The target is an archaeal phosphopantetheine adenylyltransferase.

Target sequence: MKTKPFNLVAIGGTFDRLHRGHKELLKLAFKIGHRVIIGVTSDKMVARSKGDRAIGSFEERRRRLEEWIEQEGMREVAEYEVVMIDDVYGTAIYDEELEALVVSEETFQRALTINRLRIKRGLKPLIVVVVPMVLAYDGKPISSTRIRRGEIDEEGRPLLKTLS

Starting nanobody, numbered sequentially along the chain: EVQLVESGGGQVETGGSLRLSCQASGSISSIRKMAWFRQRPGKEREFVATIYSADGRTTYGSSVKGRFTISRDNAKSTVYLQMNSLKPEDTAVYYCYAYTSLGISWGQGTQVTVSS

A model of the two together, with the target as the first chain:
């Protein structure tokens, strides 16, 4: 029997265009936790923070995420649950069961704030697991914004428009 | 969606007892756990106690362990907080909290005041 380091691990994001960066975060979370809570931003949160960008609905983003998880056989690796979140902290500042949070280099400072809030709330701080940013062809991070702008695809490869 | 309504708050003398109730309605089958938090004046909400839906397991914040008991009545979709040996430091607004697959739900809060 194989023991993982954590019983409950959290990861959060919008997951609009599931790209290599998201996939590496998710794979790590599933590897280190017996159970993984995936916080997906609500449509209201997206409207407030991301403006008028062409971002899919919560249900579409959740559906595509769950389909990818199933296709990759990751349900056999860990239990998981998708939870709608209305702010960047989600359930992480209230859930006493949580042990670890998986973040990117870009979101690491948010994890520090989460732990400060957890301590103020009488909760144990989370172990923060930081995953390096996945880079595109040009040595810059892959991001959903760059994909939506047509600069790169989900694997970080250049698009024809970008090469011209 | 889950709605939570707290009741049972009030004023009590040091050493006294109160029982808070939190009734859940709406999509109650989605509830994974329910909890109590409290907010003392000028402070952040502080964890008090949790009860898990699946197995009834409970956990407590260190400041209330041994004095407070969380319990549930599934038939009434209600969670209780029995508060014994109350101290002035327990004076706070007590909030019910539900963790669901659709997110977090909070009640409106109920005031507990412990006089010396």
């Amino acid at each position: 029997m194989k023991t993982k380091p954590f019983n409950l691990v959290a990861i959060g994001g919008t997951f609009d265009r599931l790209h290599r960066g998201h996939k590496e975060l998710l794979k790590l979370a599933f590897k280190i936790g017996h159970r993984v809570i995936i916080g997906v931003t609500s449509d209201k949160m997206v409207a407030r923070s991301k403006g008028d960008r062409a971002i899919g609905s919560f249900e579409e983003r959740r559906r595509r995420l769950e389909e990818w998880i199933e296709q990759e056989g990751m349900r056999e690796v860990a239990e998981y649950e998708v939870v709608m979140i209305d702010d960047v902290y989600g359930t992480a500042i209230y859930d006493e069961e949580l042990e670890a949070l998986v973040v990117s280099e870009e979101t690491f400072q948010r994890a520090l704030t989460i732990n400060r809030l957890r301590i103020k709330r009488g909760l144990k701080p989370l172990i923060v697991v930081v995953v390096p940013m996945v880079l595109a062809y040009d040595g810059k991070p892959i991001s959903s914004t760059r994909i939506r702008r047509g600069e790169i695809d989900e694997e970080g490869r250049p698009l024809l428009k970008t090469l011209s | 969606e889950v709605q939570l309504v707290e009741s049972g708050g009030g004023q009590v003398e040091t050493g006294g007892s109160l029982r808070l109730s939190c009734q859940a309605s709406g999509s109650i089958s989605s509830i994974r756990k329910m909890a109590w938090f409290r907010q003392r004046p000028g402070k952040e909400r502080e964890f008090v106690a949790t009860i898990y839906s699946a197995d009834g397991r409970t956990t407590y914040g260190s400041s209330v362990k041994g004095r407070f008991t969380i319990s549930r009545d599934n038939a009434k979709s209600t969670v209780y907080l029995q508060m014994n040996s109350l101290k002035p430091e327990d004076t706070a607004v007590y909030y019910c909290y539900a963790y669901t697959s659709l997110g977090i739900s909070w009640g409106q809060g109920t005031q507990v005041t412990v006089s010396s």

All structures and binding outcomes described here were predicted by computation, and none was measured.

## Mutant 1: I28V, D55T, T58L

Replacing three binder residues, I28V in CDR1 and D55T and T58L in CDR2, left the ranking about the same. None of these positions held a steady target contact before or after. The starting nanobody remained the working design, the base for each new mutant until one outranked it.

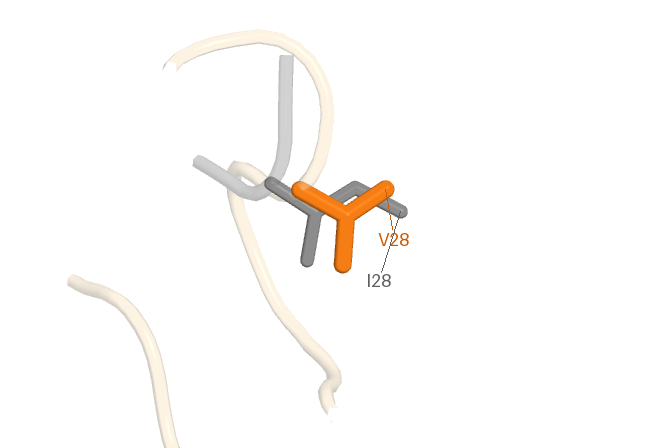
I28V is shown with the old side chain gray and the new one orange; target residues, blue in close-ups, are too distant to appear. The close-ups each come from a single predicted structure, whose polar contacts are dashed; only those that persist from model to model count as bonds in the text.

## Mutant 2: T59Y

With T59Y in CDR2, the nanobody was predicted to bind far worse. Threonine had hydrogen-bonded to target E96, whereas the mutant could not be placed reliably on the target. Tyrosine may have been too large for this spot.

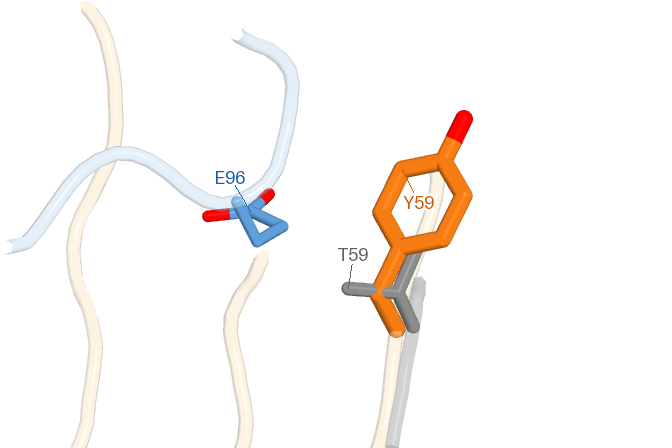
T59Y is shown beside target E96.

## Mutant 3: T50A, Y52R, L102I

Combining T50A and Y52R in CDR2 with L102I in CDR3 ranked higher, giving a new working design. Positions 50 and 52 lost their hydrogen bonds to target E96, but binder R52 and K33 formed salt bridges with target E97. Binder E46 gained packing against target R121, while position 102 still only grazed target M84. Charge pairing may have helped, though no replacement was tested alone.

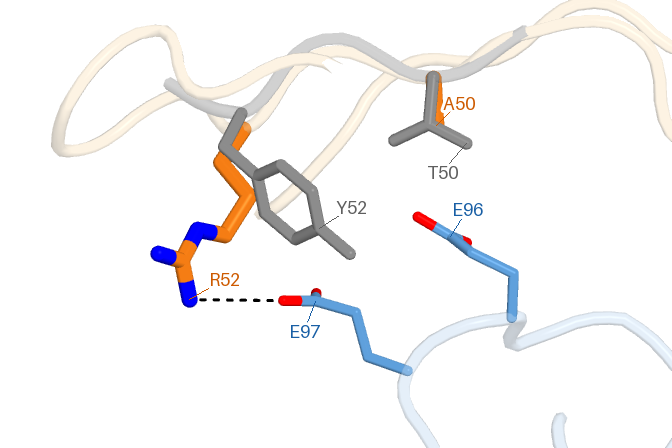
Y52R and T50A are shown with target E96 and E97.

## Mutant 4: T59Y, Y99F, S101E

T59Y, joined by Y99F and S101E in CDR3, came out far behind in the prediction. Binder T59 had hydrogen-bonded to target E96, and binder Y99 had rested against target V83 and T91. No dependable pose emerged. T59Y could have been enough to cause this, so little could be learned about its companions.

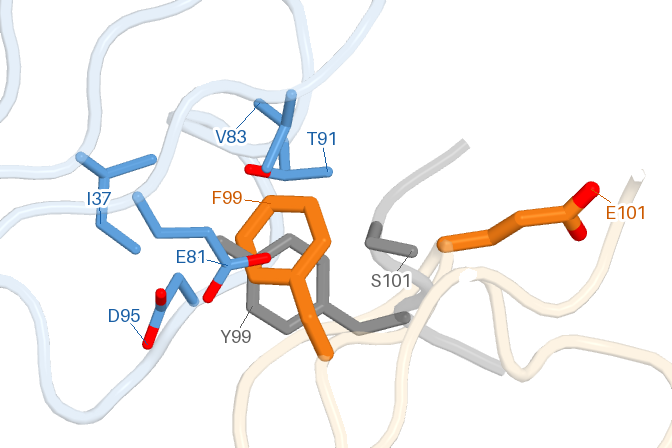
Y99F and S101E are shown with target I37, E81, V83, T91 and D95.

## Mutant 5: S101R

S101R in CDR3 made little difference to predicted binding and was not kept. Serine's light contact with the target's E81–M84 strand became a backbone hydrogen bond to M84, but binder Y99 lost its packing against target V83. The two effects may have cancelled.

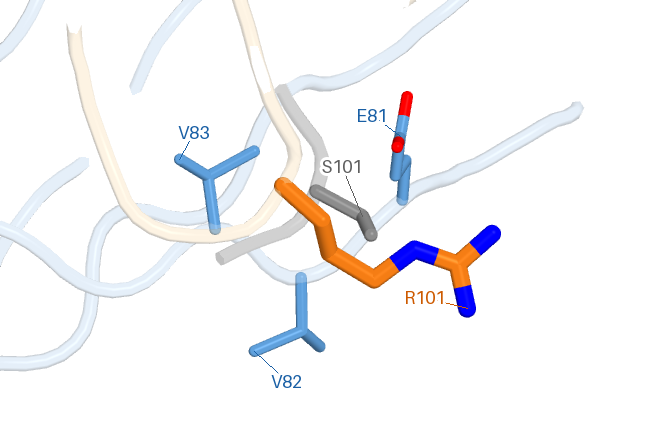
S101R is shown beside target E81, V82 and V83.

## Mutant 6: R52Y, I102M

R52Y in CDR2 and I102M in CDR3 were predicted to stabilize the complex, and both entered the working design. The restored tyrosine hydrogen-bonded to target E96 and E97, although E97 lost its salt bridges to binder positions 33 and 52. Methionine packed against target M84, which isoleucine had only brushed, and binder S101 gained a backbone hydrogen bond there. These gains apparently outweighed the lost charge pairs and a new like-charge approach between binder R57 and target R35.

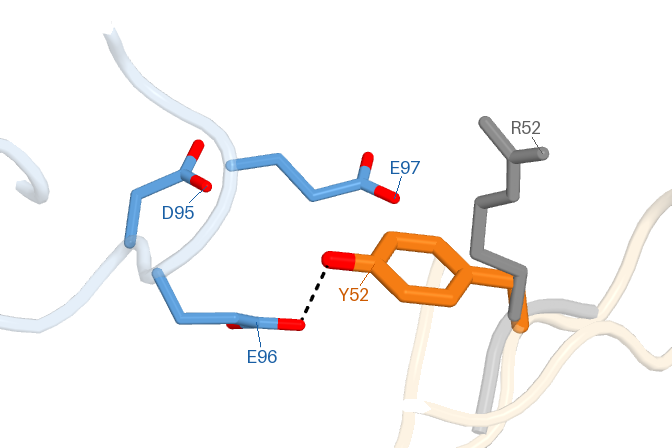
R52Y is shown with target D95, E96 and E97.

## Mutant 7: R32T

The CDR1 replacement R32T ranked level with the working design and was set aside. Arginine's salt bridge to target E81 disappeared, and threonine made no lasting contact, suggesting that this bridge was dispensable.

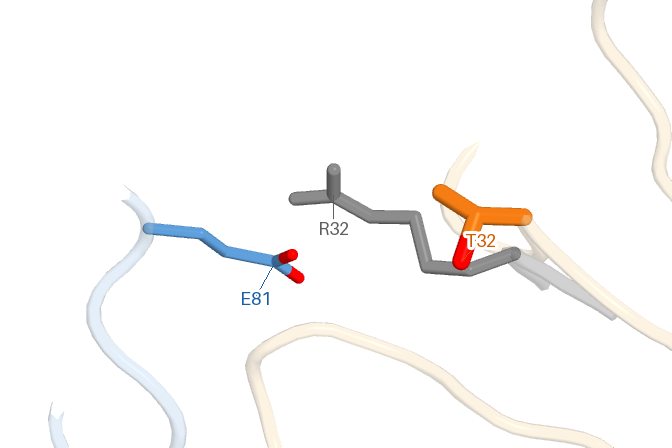
R32T is shown beside target E81.

## Mutant 8: K33H

With K33H in CDR1, the nanobody was predicted to bind far more weakly. Lysine had formed salt bridges with target D95 and E96, while histidine scarcely reached D95. Shorter and mostly uncharged at neutral pH, histidine probably could not satisfy this acidic loop.

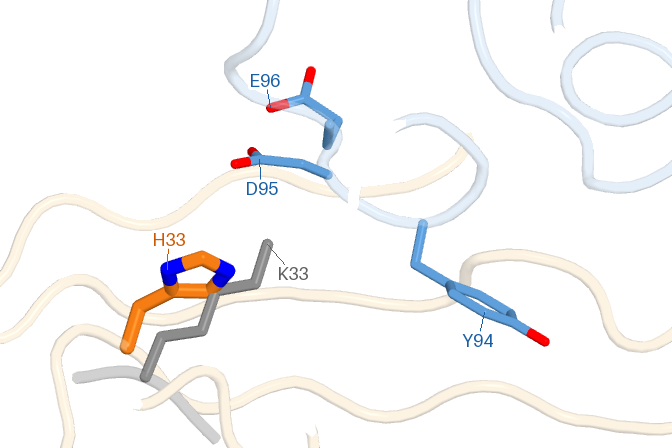
K33H is shown with target Y94, D95 and E96.

## Mutant 9: A50N, S101F

Pairing A50N in CDR2 with S101F in CDR3 ranked far lower. Alanine had lightly touched target E96, and serine's backbone had hydrogen-bonded to target M84. Either larger side chain might have crowded the interface, but the modelled placement was too uncertain to tell.

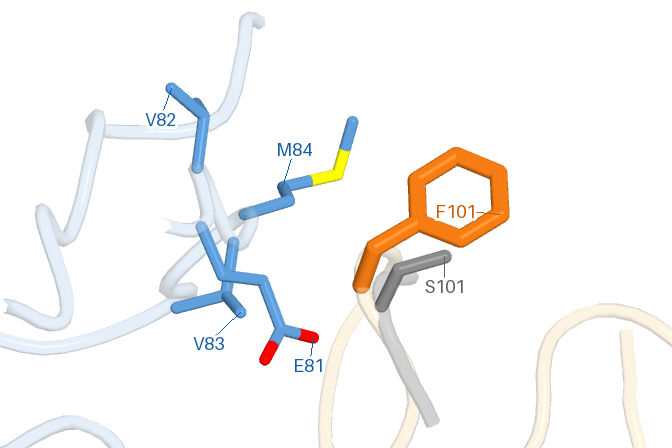
S101F is shown along target E81 to M84.

## Mutant 10: A50V

A50V in CDR2 was predicted to destabilize the complex. Valine packed against target E96 more than alanine had, but binder T59 lost both its hydrogen bond and its packing there. The added bulk seemed to displace a more useful polar partner for the carboxylate.

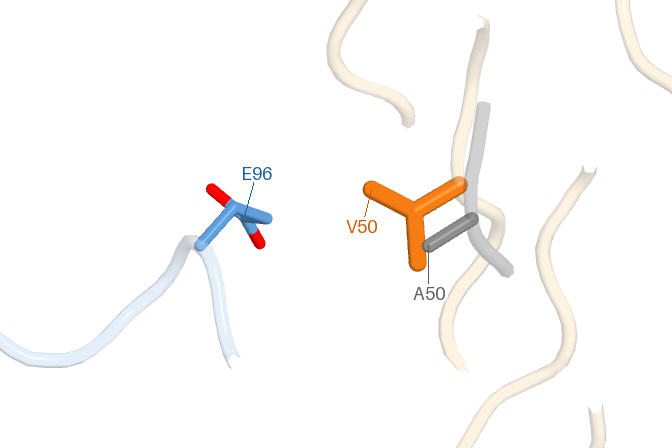
A50V is shown beside target E96.

## Mutant 11: Y99R

The mutant carrying Y99R in CDR3 was predicted to bind more tightly and became the working design. Arginine kept tyrosine's packing against target T91 and traded that against V83 for a salt bridge to target E81. This charge pair plausibly drove the gain, even as binder Y52 lost its hydrogen bond to target E97.

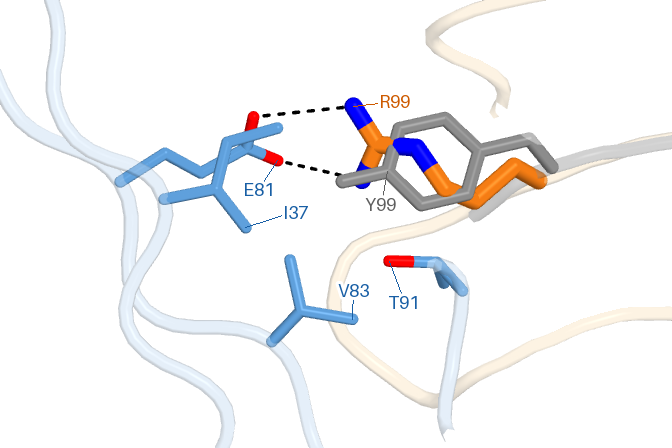
Y99R is shown with target I37, E81, V83 and T91.

## Mutant 12: R99Q, G103R

Two CDR3 replacements, R99Q and G103R, came out behind in the prediction. Glutamine still lay against target T91 but lacked the bridge to E81. Glycine had skimmed target V83 and M84, whereas the new arginine found no steady partner. Net charge was unchanged, suggesting that the charge's location mattered.

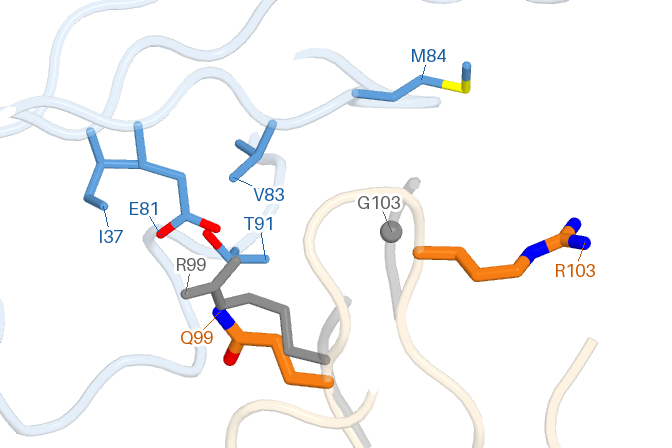
R99Q and G103R are shown with target I37, E81, V83, M84 and T91.

## Mutant 13: T59Y, R99H

T59Y in CDR2 together with R99H in CDR3 ranked far lower. The two positions kept their packing, but lost the hydrogen bond to target E96 and the salt bridge to target E81, respectively. New links from binder K33 and Y52 to target D95 and E97 evidently did not compensate.

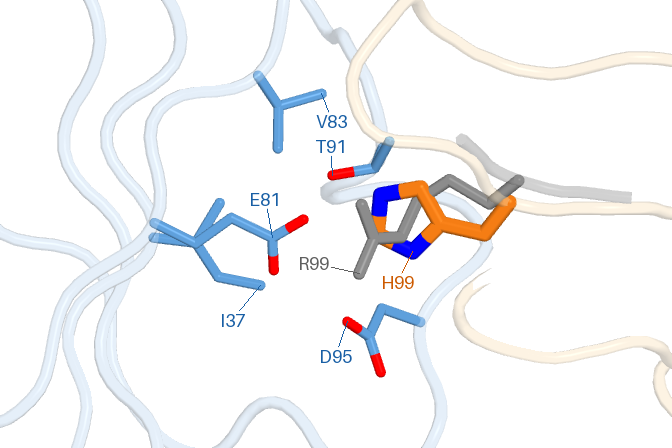
R99H is shown with target I37, E81, V83, T91 and D95.

## Mutant 14: Y52F, S101T, G103N

With Y52F in CDR2 and S101T and G103N in CDR3, the nanobody was predicted to bind far worse. Phenylalanine still packed against target E97 but had no hydroxyl for E96. Position 101 lost its backbone hydrogen bond to target M84, which the new asparagine only grazed. Either lost bond could have contributed, despite a salt bridge gained between binder K33 and target D95.

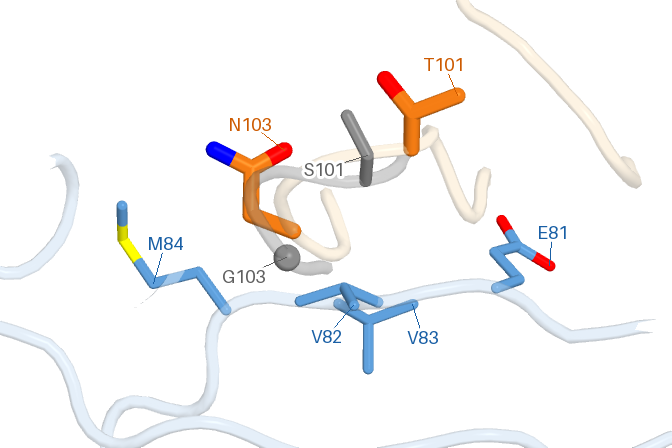
S101T and G103N are shown along target E81 to M84.

## Mutant 15: I104Y

I104Y in CDR3 was predicted to destabilize the complex greatly. Like isoleucine, tyrosine packed against target T91 and Y94, and binder K33 and Y52 even gained polar contacts. However, binder S101 lost its backbone hydrogen bond to target M84, so the larger ring may have shifted CDR3.

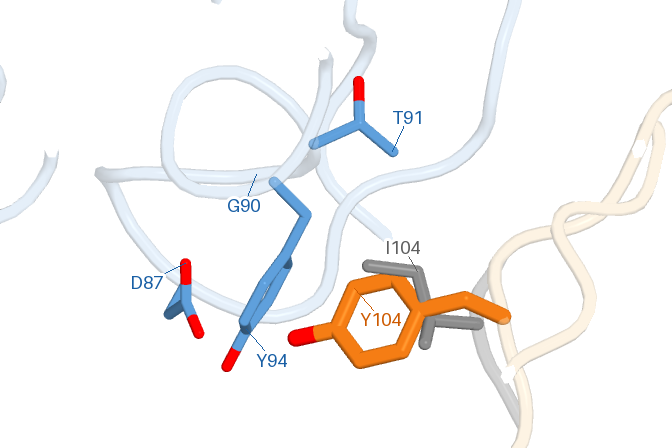
I104Y is shown with target D87, G90, T91 and Y94.

## Mutant 16: T59H

T59H in CDR2 left predicted binding essentially unchanged and was not adopted. Histidine packed against target E96 and E97, hydrogen-bonding to E97 where threonine had bonded to E96. Its smaller ring and substitute bond may explain why it was tolerated when tyrosine was not.

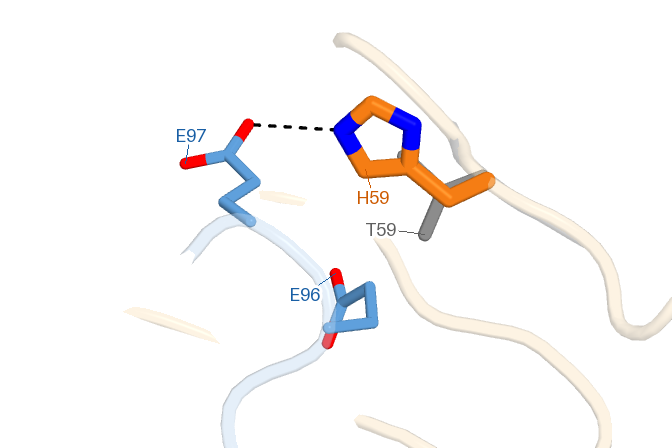
T59H is shown with target E96 and E97.

## Mutant 17: Y52N, S101G

Y52N in CDR2 with S101G in CDR3 ranked about the same, and the working design stood. Asparagine gave up tyrosine's hydrogen bond to target E96 and most contact with E97, while glycine preserved the backbone bond to target M84. Binder K33 gained salt bridges to target D95 and E97, and binder R99 packed against target V83, perhaps offsetting the losses.

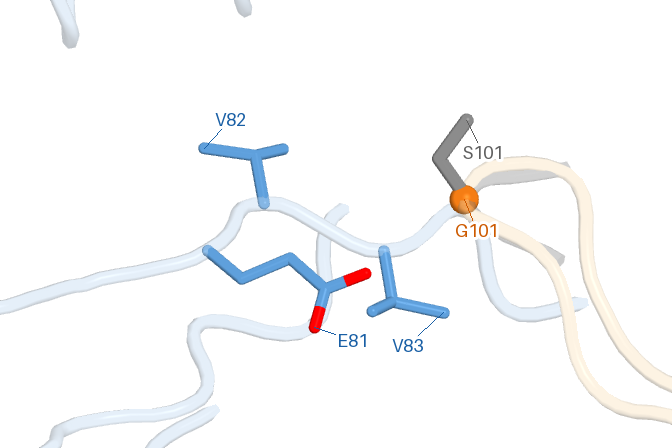
S101G is shown beside target E81, V82 and V83.

## Mutant 18: R32E

With R32E in CDR1, the nanobody was predicted to bind more weakly. A salt bridge to target E81 gave way to two neighbouring negative charges. Since threonine had been tolerated here in an earlier working design, repulsion was a likelier cause than the missing bridge.

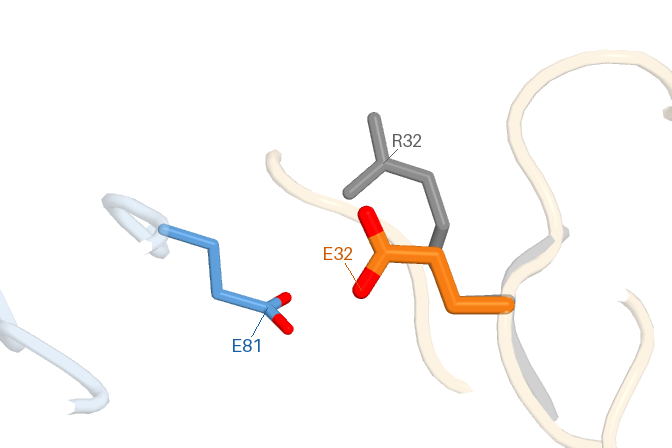
R32E is shown beside target E81.

## What this target wants

Mutant 11 was the best design overall. It differed from the start by T50A, Y99R and L102M, ranked far higher, and had a confidently predicted interface.

Final sequence: EVQLVESGGGQVETGGSLRLSCQASGSISSIRKMAWFRQRPGKEREFVAAIYSADGRTTYGSSVKGRFTISRDNAKSTVYLQMNSLKPEDTAVYYCYARTSMGISWGQGTQVTVSS

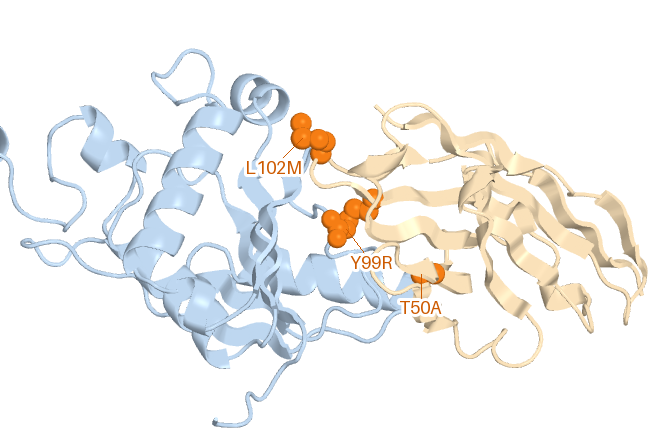
The final complex is shown with the target pale blue, the binder pale orange and the side chains that differ from the start as orange spheres.

At the target's acidic D95–E97 loop, the predictions favored lysine at binder position 33, a modestly sized hydrogen-bonding residue such as threonine or histidine at 59, and a small one at 50. Tyrosine suited 52, though asparagine was tolerated alongside S101G.

Along the target's E81–M84 strand, they favored arginine at binder position 99, a backbone hydrogen bond from 101, which serine, glycine and arginine each supplied, and probably methionine at 102, packed against target F58 and M84. Binder F37, Y97, I104 and W106 gathered around target Y94, while binder E44, E46 and F47 met the target's K120–L123 stretch. Of these, only I104 was varied.

The predictions argued against tyrosine at binder positions 59 and 104, histidine at 33, valine at 50 and a negative charge at 32. Extra bulk tended to fare poorly when it cost a neighbouring residue its hydrogen bond.